# Fitting an antibody to the helical face of a YtzH-like protein

How does a binder grip a surface where charged groups, amides and hydrophobic side chains lie side by side? It must cover the greasy patches without stranding polar groups that would otherwise bond to water. A largely helical site on a YtzH-like protein from Scopulibacillus poses this problem for an antibody Fv. Everything said here about binding, structures and outcomes alike, comes from computed predictions rather than measurements.

Target sequence: MAFLVLSHQHQMNLIRDIINSHQSDGTARLAEFEQLYRSANSLITQQQANHQLNQTLQSISSYSEQAMNLNTYDGHLQNNKNNFQGWLDTLQ

Starting Fv: VH: EVQLVQSGAEVKKPGSSVKVSCKASGYTSNNFLIHWVRQAPGQSLEWIGYIHTQFGNTDYNQKFKNRATLTVDNPTNTAYMELSSLRSEDTAFYYCVNPVFWVSYWGQGTLVTVSS VL: DIQLTQSPSTLSASVGDRVTITCRASESVYKYGINQLTWFQQKPGKAPKLLMYAGSILHSGVPSRFSGSGSGTEFTLTISSLQPDDFATYYCQQRNFRSWSFGQGTKVEVK

Predicted complex (target, then binder):
């Protein structure tokens, strides 16, 4: 369905935009992690991703979940800085 | 491969405390969650709380909040669960659990027996 | 805290039977666009083993005779044709990011 395709692409774009922002700015807000978690798990549950994309979405879901247990995020972003580019490459 | 290795079985008297360790290996960073869960013999699983191993953030099941203390030693990648004012109903297997996505890695369990 | 109630507590069945286990939550576990509910299998002396997550998504390597359904407050685990390896205790678990809850378990025994 055209609507489902647009929703899938919109979620992919949103994930990409947030990860780009985390990579470039080194700062984040709780709402961004909540959105990452929601979008990554929505894409996973649709079961349309290939194996590599599915693994990346699972990693982003875990990255988001861990942050939602924190009060500040700078250390969490630093811990994951080496993951961002690989995730972005897969999200293309 | 990630592994969680727990300290050995303990026998304790009522009123004392126990401290169970959980050493994590095979992780690429110190940035993960450890949950603690117990199971009395023949009974269901019961959540105690969690700790973020790098930043020390915790939350506890209200049932245990006044008796359980979760800590971590980052240099050794070891989490600890201390339970004070032990009672006989605290006799259980105690597990540390690391959730990654929806998959959980479980320690082997530590039997704590509380008897007079 | 979210309480999970499983039914039945014990179930006697034979190989080949269709087995159905339910898990009812005291409040909705649908949060952040996903059902925060997993199913585990546990055999005596072993740590629990993941069967399904998000209420219905089968974990890798779990046989296809296992299936899950439900959303919000009521979830069902089904084994379409019970095998000898399936005699075990089954738990539902809810997990939000700050707390976990477990159902009391359903023991599936040989009839």
């Amino acid at each position: 369905m055209a609507f489902l395709v647009l929703s899938h692409q919109h979620q992919m774009n949103l994930i990409r935009d947030i990860i780009n922002s985390h990579q470039s700015d080194g700062t984040a807000r709780l709402a961004e992690f909540e959105q990452l978690y929601r979008s990554a798990n929505s894409l996973i549950t649709q079961q349309q991703a290939n194996h590599q994309l599915n693994q990346t979405l699972q990693s982003i879901s875990s990255y988001s979940e861990q942050a939602m247990n924190l009060n500040t995020y700078d250390g969490h972003l630093q811990n994951n800085k080496n993951n961002f580019q690989g995730w972005l490459d897969t999200l293309q | 491969e990630v592994q969680l290795v727990q300290s050995g079985a303990e026998v304790k008297k009522p009123g004392s405390s126990v401290k169970v360790s959980c050493k994590a290996s095979g992780y690429t960073s110190n940035n993960f969650l450890i949950h603690w869960v117990r199971q009395a013999p023949g009974q269901s699983l019961e959540w105690i709380g969690y700790i973020h191993t790098q930043f020390g953030n915790t939350d506890y099941n209200q049932k245990f909040k006044n008796r359980a203390t979760l800590t971590v030693d980052n240099p050794t990648n070891t989490a600890y669960m201390e339970l004070s004012s032990l009672r006989s109903e605290d006799t259980a297997f105690y597990y540390c659990v690391n959730p990654v996505f929806w998959v959980s890695y479980w320690g082997q369990g530590t039997l704590v027996t509380v008897s007079s | 805290d979210i309480q999970l109630t499983q039914s039945p507590s014990t179930l006697s069945a034979s190989v080949g039977d269709r087995v159905t286990i339910t898990c009812r939550a005291s409040e909705s576990v649908y949060k952040y666009g996903i059902n925060q509910l997993t199913w585990f299998q546990q055999k005596p002396g072993k740590a629990p083993k993941l069967l399904m997550y998000a209420g219905s998504i089968l974990h890798s390597g779990v046989p296809s005779r296992f299936s899950g359904s439900g959303s919000g407050t009521e979830f069902t685990l089904t084994i379409s044709s019970l095998q000898p390896d399936d005699f075990a205790t089954y738990y539902c678990q809810q997990r939000n990011f700050r707390s976990w809850s477990f159902g009391q378990g359903t023991k599936v025994e040989v009839k």

Heavy-chain residues carry the prefix H:, light-chain residues L:, and target residues none. Numbering runs sequentially along each chain. Each variant is compared with its parent, the best design so far.

## H:F32W/H:Y50K/H:F101W

What do two tryptophans and a lysine bring to the heavy chain? The variant scores about level with the parent, which stays.

In CDR-H3, H:F101 lies against I44, Q58 and S61. Tryptophan keeps I44 and Q58, and trades S61 for a hydrogen bond to N41. H:K50 bonds to N69 as the tyrosine did, and position H:32 still only grazes Q66. Elsewhere, H:L33 meets Q66 while H:Q54 loses its bond to N79, so gains and losses may cancel.

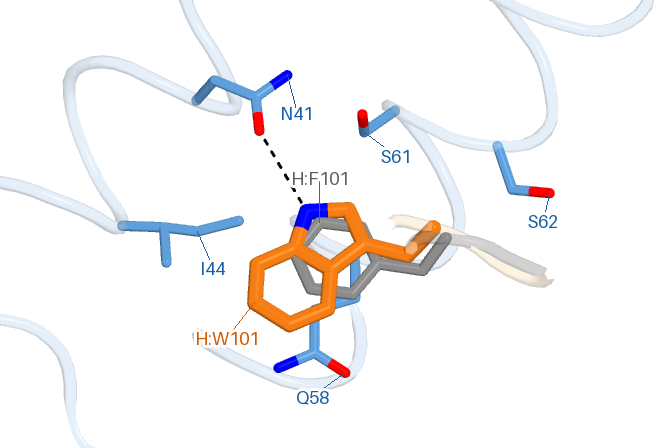
H:F101W near N41, I44, Q58, S61 and S62, with the old side chain gray, the new one orange and target residues blue. In every panel, a dashed line is a polar contact in that particular model; some don't hold up in repeat predictions, and the text doesn't count them.

## H:F55D/L:Q36I

What if a ring becomes an acid and an amide becomes a hydrocarbon? The modelled interaction is essentially unchanged, and neither mutation is kept.

Aspartate gives up the packing of H:F55, in CDR-H2, against L70 and G75. Isoleucine cannot make the hydrogen bond from L:Q36, in CDR-L1, to Y37, and the salt bridge between L:R95 and E65 also goes. New contacts, including a bond from H:H52 to the Q66 backbone, may compensate.

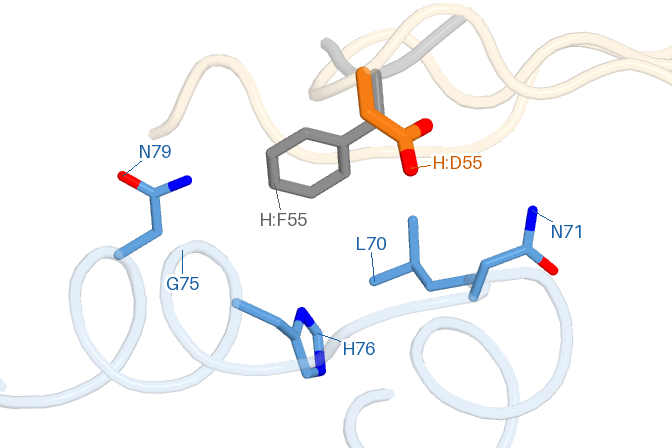
H:F55D beside L70, N71, G75, H76 and N79.

## L:Y53R/L:F97L

How does the light chain respond to replacing two aromatics? It is strongly disfavored by the calculation, and the parent stands.

L:F97, in CDR-L3, covers Y37, E65 and M68, while the framework residue L:Y53 just brushes I44. The variant yields no reliable binding pose, so we cannot tell whether the smaller leucine, the new charge or their combination is responsible.

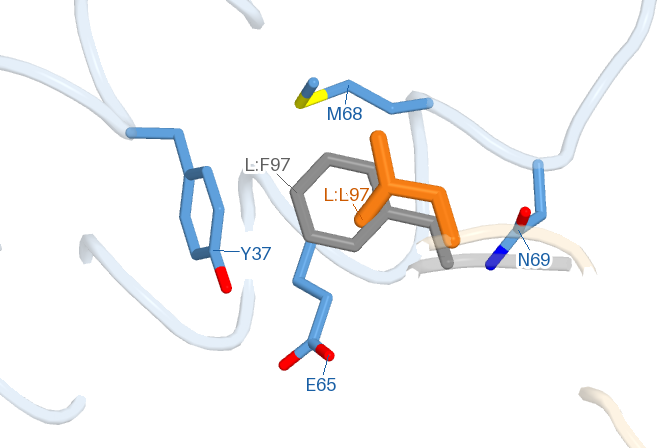
L:F97L with Y37, E65, M68 and N69.

## L:G33D/L:R98N

What follows from adding an acid to CDR-L1 and removing a base from CDR-L3? The modelled interaction gets stronger, and this variant becomes the parent.

L:G33 has no side chain to offer the nearby R38, whereas aspartate packs against it and forms a salt bridge. Meanwhile, L:N98 retains little of the arginine's contact with N69. The new charge pair is the likelier source of the gain, though the mutations arrive together.

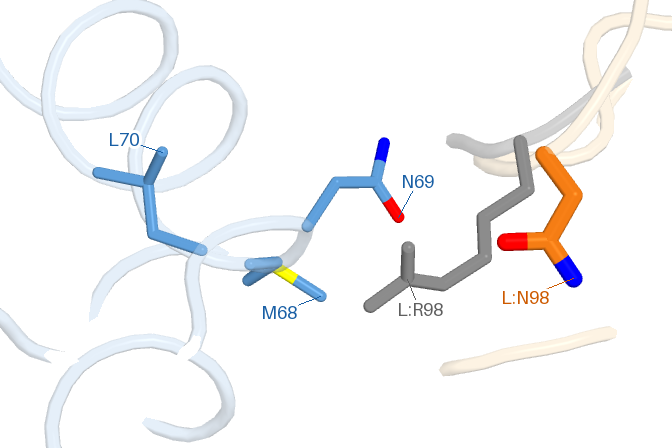
L:R98N next to M68, N69 and L70.

## H:N31T/H:F101H/L:I34L

Do three changes of similar size register? The calculation sees little difference, so the parent remains.

In CDR-H1, threonine loses the hydrogen bond from H:N31 to H76 and most of the contact with N79. H:H101 still packs against I44 and Q58, and adds bonds to N41 and the S62 backbone. L:L34 rests on N41 as isoleucine did. With phenylalanine, tryptophan and histidine all appearing in comparable designs, H:101 seems to accept various rings.

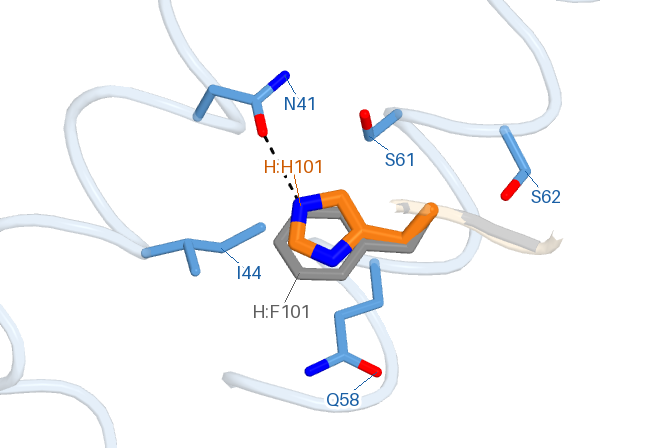
H:F101H among N41, I44, Q58, S61 and S62.

## H:F32Y/L:D33G

What happens when glycine returns to L:33 and H:32 gains a hydroxyl? The variant scores below the parent and is dropped.

Either ring at H:32 only skims Q66, but glycine removes both the packing and the salt bridge with R38. This supports the inference that engaging R38 is useful, although a cost from the tyrosine cannot be excluded.

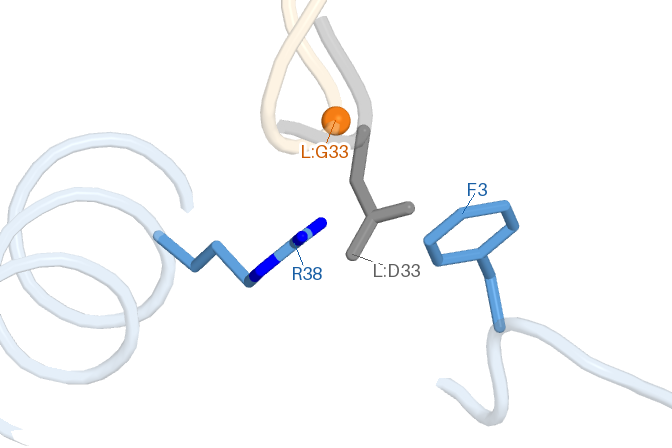
L:D33G with target residues F3 and R38.

## L:Y32D

How does an aspartate fare at L:32, also beside R38? The modelled interface deteriorates sharply, and the tyrosine stays.

In the parent, this CDR-L1 ring lies across E34, Y37, R38 and M68 and hydrogen-bonds to E34. The variant has no dependable pose. Aspartate probably covers too little of the patch, and it would bring a negative charge close to E34.

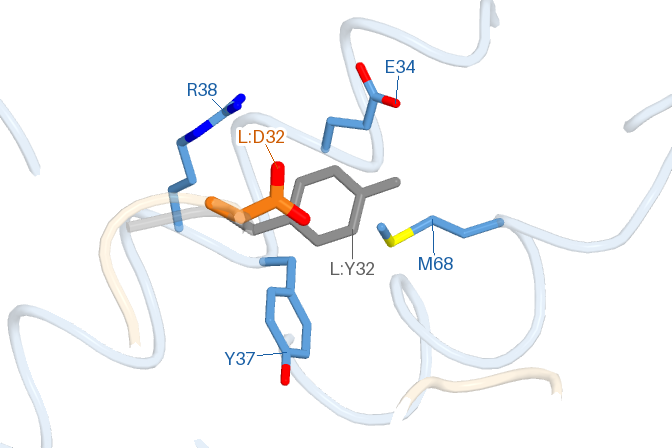
L:Y32D, laid onto the earlier design's pose, with E34, Y37, R38 and M68.

## H:W102L/L:Y32R

What about arginine at L:32, together with leucine in CDR-H3? The pair is expected to hurt badly and is set aside.

No convincing complex emerges. Arginine could in principle pair with E34, but it would also approach R38, and it lacks the tyrosine's aromatic ring. Leucine cannot supply the hydrogen bond that H:W102 makes to N41. Either change could contribute.

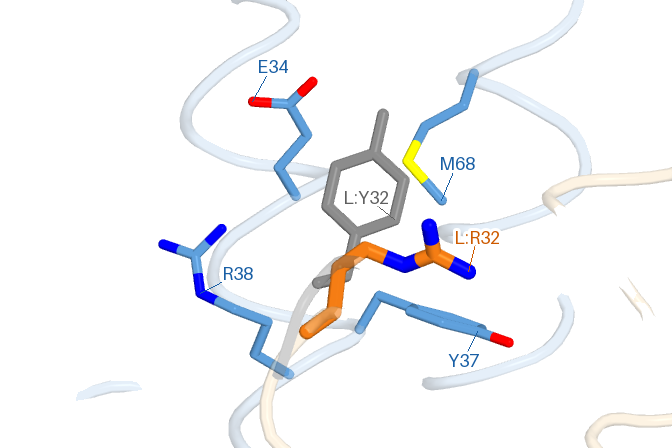
L:Y32R facing E34, Y37, R38 and M68.

## H:L33W/H:F55N

Suppose aromatic bulk moves from CDR-H2 to CDR-H1: what then? The modelled interaction gets weaker, so the parent is retained.

H:W33 reaches Q66 and N69, where leucine has no consistent contact. However, H:N55 abandons the ring's packing on L70, G75 and H76, and the bonds from H:Q54 to N79 and H:W102 to N41 disappear. Since H:F55D appeared in a level variant, losing the ring may not be the whole explanation.

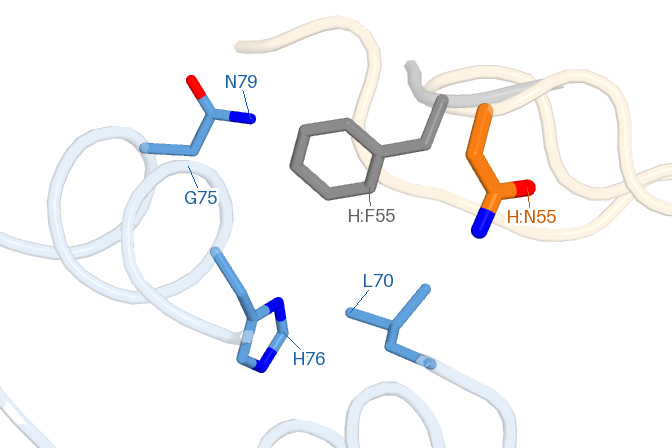
H:F55N near L70, G75, H76 and N79.

## H:S29T/L:D33I/L:I34E

What if the acidic and hydrophobic residues of CDR-L1 trade places, alongside a threonine in CDR-H1? This variant scores far below the parent and is discarded.

The calculation cannot place it with confidence. H:S29 has no lasting target contact, so suspicion falls on the light chain. Isoleucine at L:33 cannot pair with R38, and glutamate at L:34 puts a charge where a hydrocarbon packs against N41.

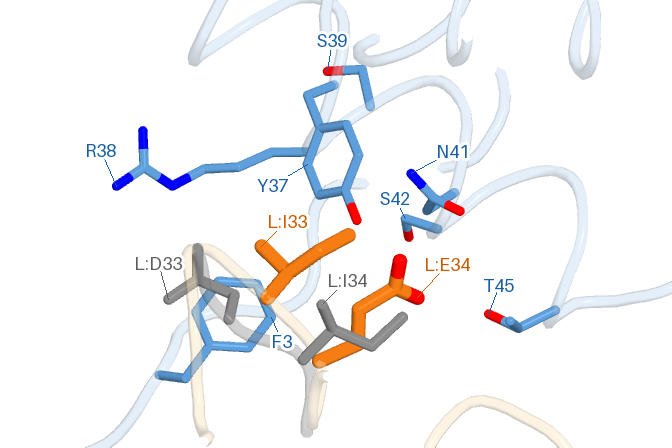
L:D33I/L:I34E, laid onto the earlier design's pose, with target residues including R38, N41, S42 and T45.

## L:Y32W/L:Y53H

How do different rings at L:32 and L:53 compare? The calculation heavily disfavors them, and both tyrosines remain.

Again the pose is unresolved. Tryptophan may be too bulky for the patch formed by E34, Y37, R38 and M68. But histidine also changes the framework near I44, so size at L:32 is only one possible cause.

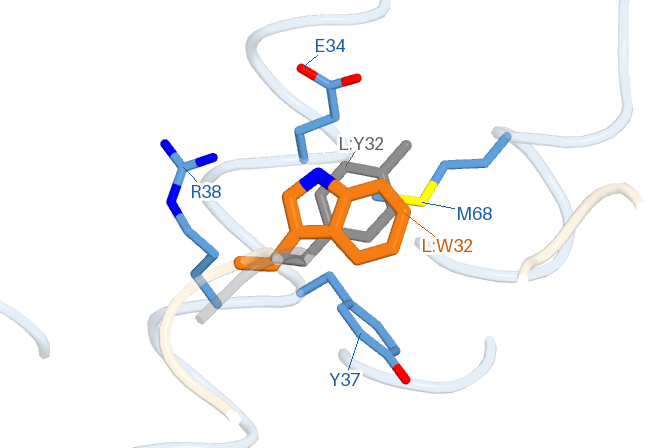
L:Y32W with E34, Y37, R38 and M68.

## L:Y32F

What is the hydroxyl of L:Y32 worth? Without it the variant scores about the same, and the parent is kept.

Phenylalanine loses the hydrogen bond to E34 but preserves the packing against E34, Y37, R38 and M68. Farther away, H:N31 loses its bond to H76. This single mutation suggests that the six-membered ring does most of the work at L:32.

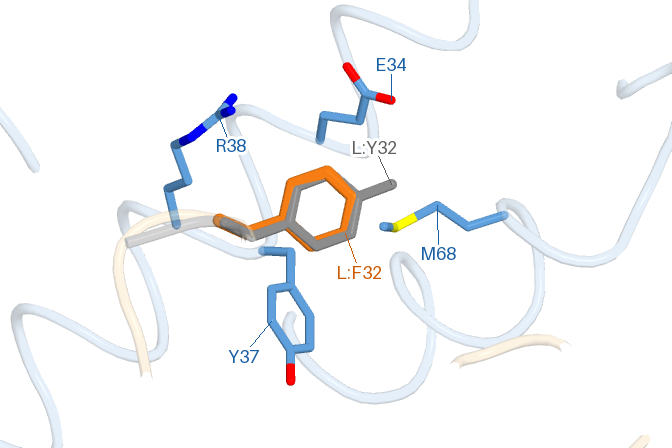
L:Y32F against E34, Y37, R38 and M68.

## H:H52R

How is arginine received in CDR-H2? The modelled interaction becomes much weaker, and histidine stays.

H:H52 rests against L70, whereas the arginine variant finds no trustworthy pose. A long, charged side chain may fit poorly in the space that a compact ring occupies beside this leucine.

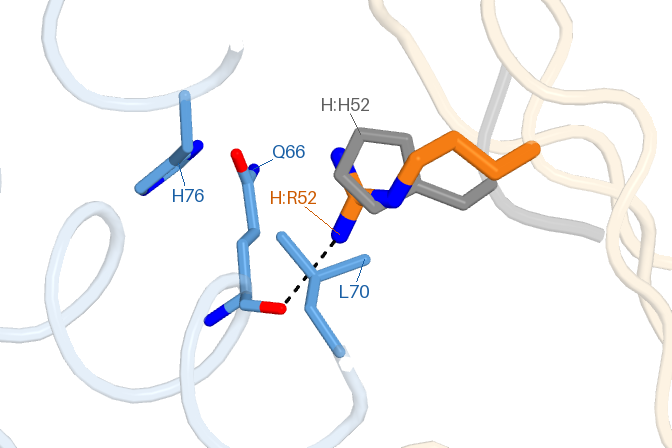
H:H52R near Q66, L70 and H76.

## L:D33E

What does an extra methylene do at L:33? The modelled interface improves, and glutamate is carried forward.

L:E33 packs against R38 and reaches S42, although the salt bridge is no longer seen. Around it, the L:Y32 backbone bonds to N41 and L:I34 gains T45. H:N57 bonds to the N69 backbone, while H:W102 loses its bond to N41 and L:F97 leaves Y37. The benefit plausibly comes from better seating of CDR-L1 along the helix, with charge pairing only part of what L:33 can offer.

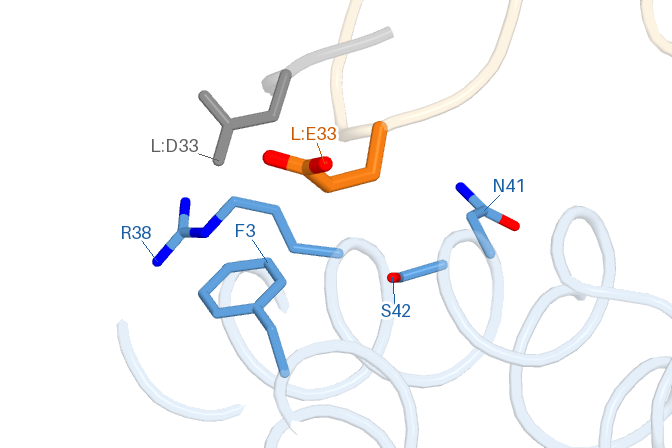
L:D33E with F3, R38, N41 and S42.

## L:Y32I/L:Q36V

What do two branched aliphatic residues make of the region around Y37? They score well below the new parent and are not adopted.

L:I32 still touches E34, R38 and M68, but loses Y37 and the backbone bond to N41. Valine cannot reproduce the hydrogen bond from L:Q36 to Y37. The recently gained S42 and T45 contacts also vanish, though L:I34 now meets Y37. Because L:Q36I appeared in a level variant, the missing ring is the stronger suspect.

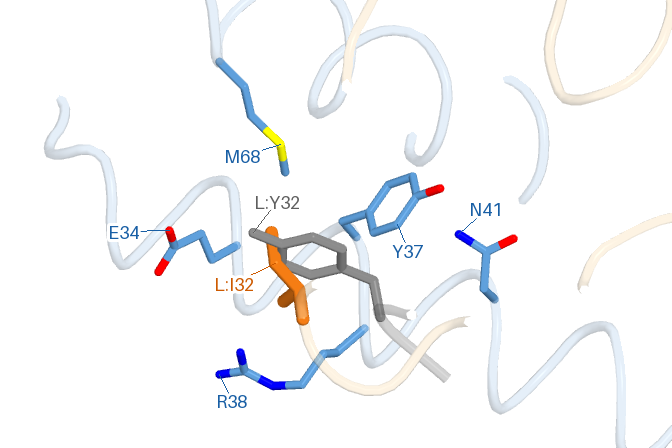
L:Y32I beside E34, Y37, R38, N41 and M68.

## L:I34L

Does it matter where the side chain branches at L:34? Here the modelled interface deteriorates greatly, so isoleucine is retained.

L:I34 spans N41 and T45, while leucine keeps only N41. H:F101 also loses S61 and L:F97 loses E65, with new contacts to E34 and Q47 apparently too little to compensate. The same mutation appeared earlier in a level variant, with other changes and before L:E33 brought T45 within reach. Its cost may depend on how the loop sits.

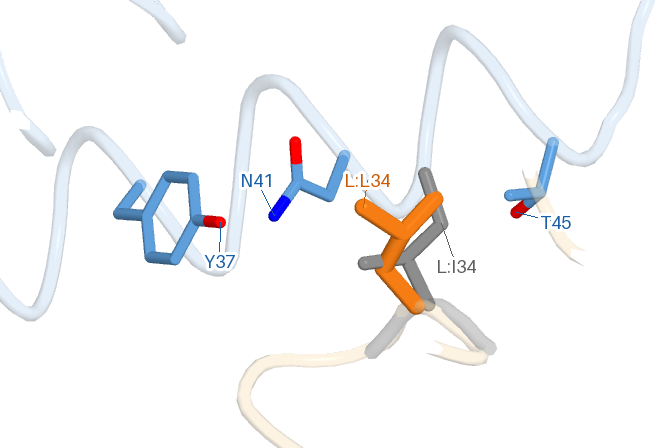
L:I34L with Y37, N41 and T45.

## H:H52F/H:V103I/L:Q36F

What comes of more hydrophobic bulk across both chains? The combination is expected to hurt severely, and the parent continues.

There is no credible pose to inspect. Phenylalanine removes the polar ring nitrogens of H:H52, beside L70, and at L:36 it replaces the amide that bonds to Y37. H:V103, in CDR-H3, has no regular target contact. Crowding is possible, but no single mutation can be blamed.

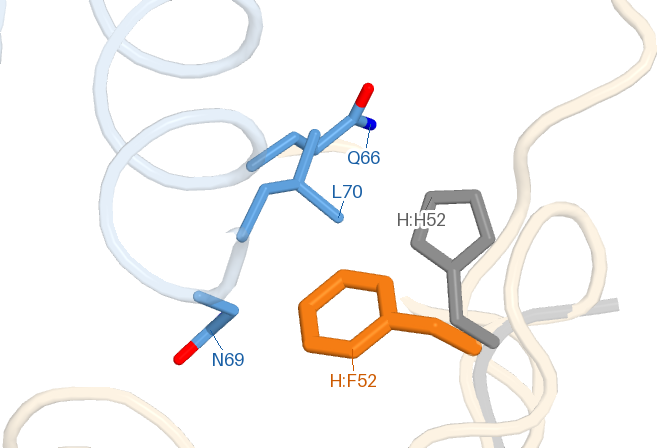
H:H52F, laid onto the earlier design's pose, with Q66, N69 and L70.

## L:Y53F/L:F97L/L:N98L

How do adjacent leucines in CDR-L3 fare with a framework phenylalanine? The variant is favored by the calculation, and all three mutations are kept.

L:F97 covers E65, M68 and N69 in the parent. Now L:L97 concentrates on M68, while L:L98 takes over E65 and N69, which the asparagine scarcely engaged. L:F53 gives up the tyrosine's hydrogen bond to Q58. Elsewhere, H:L33 gains Q66, H:F55 gains H76, H:H52 leaves L70, and L:I57 shifts from T45 to Q47.

Sharing the surface between two leucines may explain the gain, but no mutation is isolated. L:F97L also appeared in a strongly disfavored variant with L:Y53R, so its company seems to matter.

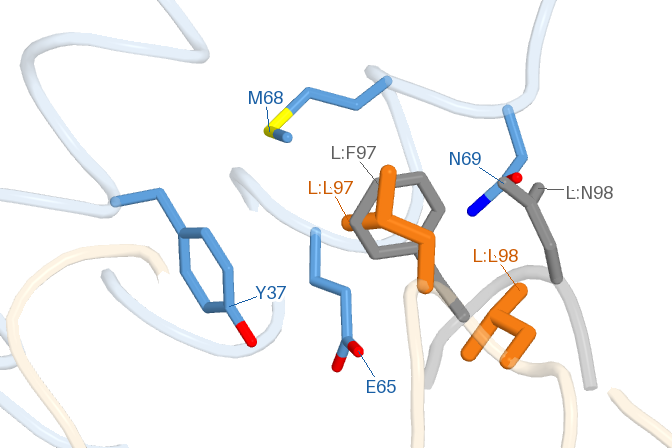
L:F97L/L:N98L with Y37, E65, M68 and N69.

## What this target wants from a binder

The best design overall carries L:G33E/L:Y53F/L:F97L/L:R98L and an unchanged heavy chain. It scores far above the start, with a confidently predicted interface.

Final Fv: VH: EVQLVQSGAEVKKPGSSVKVSCKASGYTSNNFLIHWVRQAPGQSLEWIGYIHTQFGNTDYNQKFKNRATLTVDNPTNTAYMELSSLRSEDTAFYYCVNPVFWVSYWGQGTLVTVSS VL: DIQLTQSPSTLSASVGDRVTITCRASESVYKYEINQLTWFQQKPGKAPKLLMFAGSILHSGVPSRFSGSGSGTEFTLTISSLQPDDFATYYCQQRNLLSWSFGQGTKVEVK

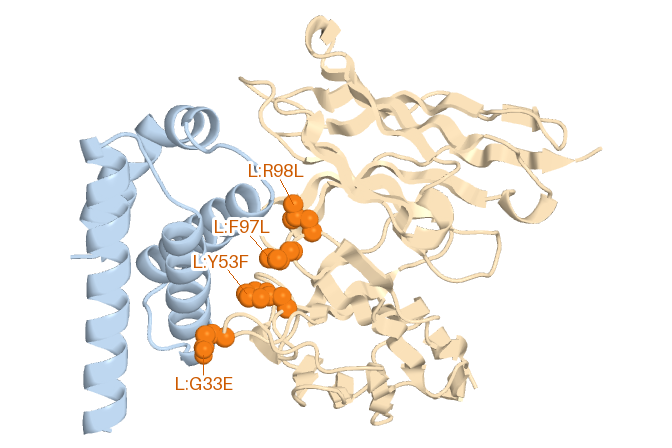
The whole final complex, with the target pale blue, the binder pale orange and side chains that differ from the start as orange spheres.

The predictions favor a closely fitted CDR-L1. That means tyrosine or phenylalanine at L:32 over Y37, R38 and M68, glutamate at L:33 against R38 and S42, and isoleucine at L:34 across N41 and T45. L:Q36 adds a hydrogen bond to Y37, though it may be dispensable. In CDR-L3, leucines at L:97 and L:98 are favored for covering M68, E65 and N69, at least together with L:F53.

On the heavy chain, the modelled interface uses a ring at H:101 against I44 and Q58, with some freedom in its identity. H:F55 covers L70, G75 and H76, while the amides of H:Q54 and H:N57 bond to N79 and the N69 backbone.

The calculation argues most directly against aspartate at L:32, arginine at H:52, and leucine at L:34 once L:E33 is present. Combined mutations also suggest avoiding other departures from a six-membered ring at L:32, and glycine or isoleucine at L:33. Overall, the predictions favor side chains shaped to lie along these helices, even at the price of an individual hydrogen bond or salt bridge.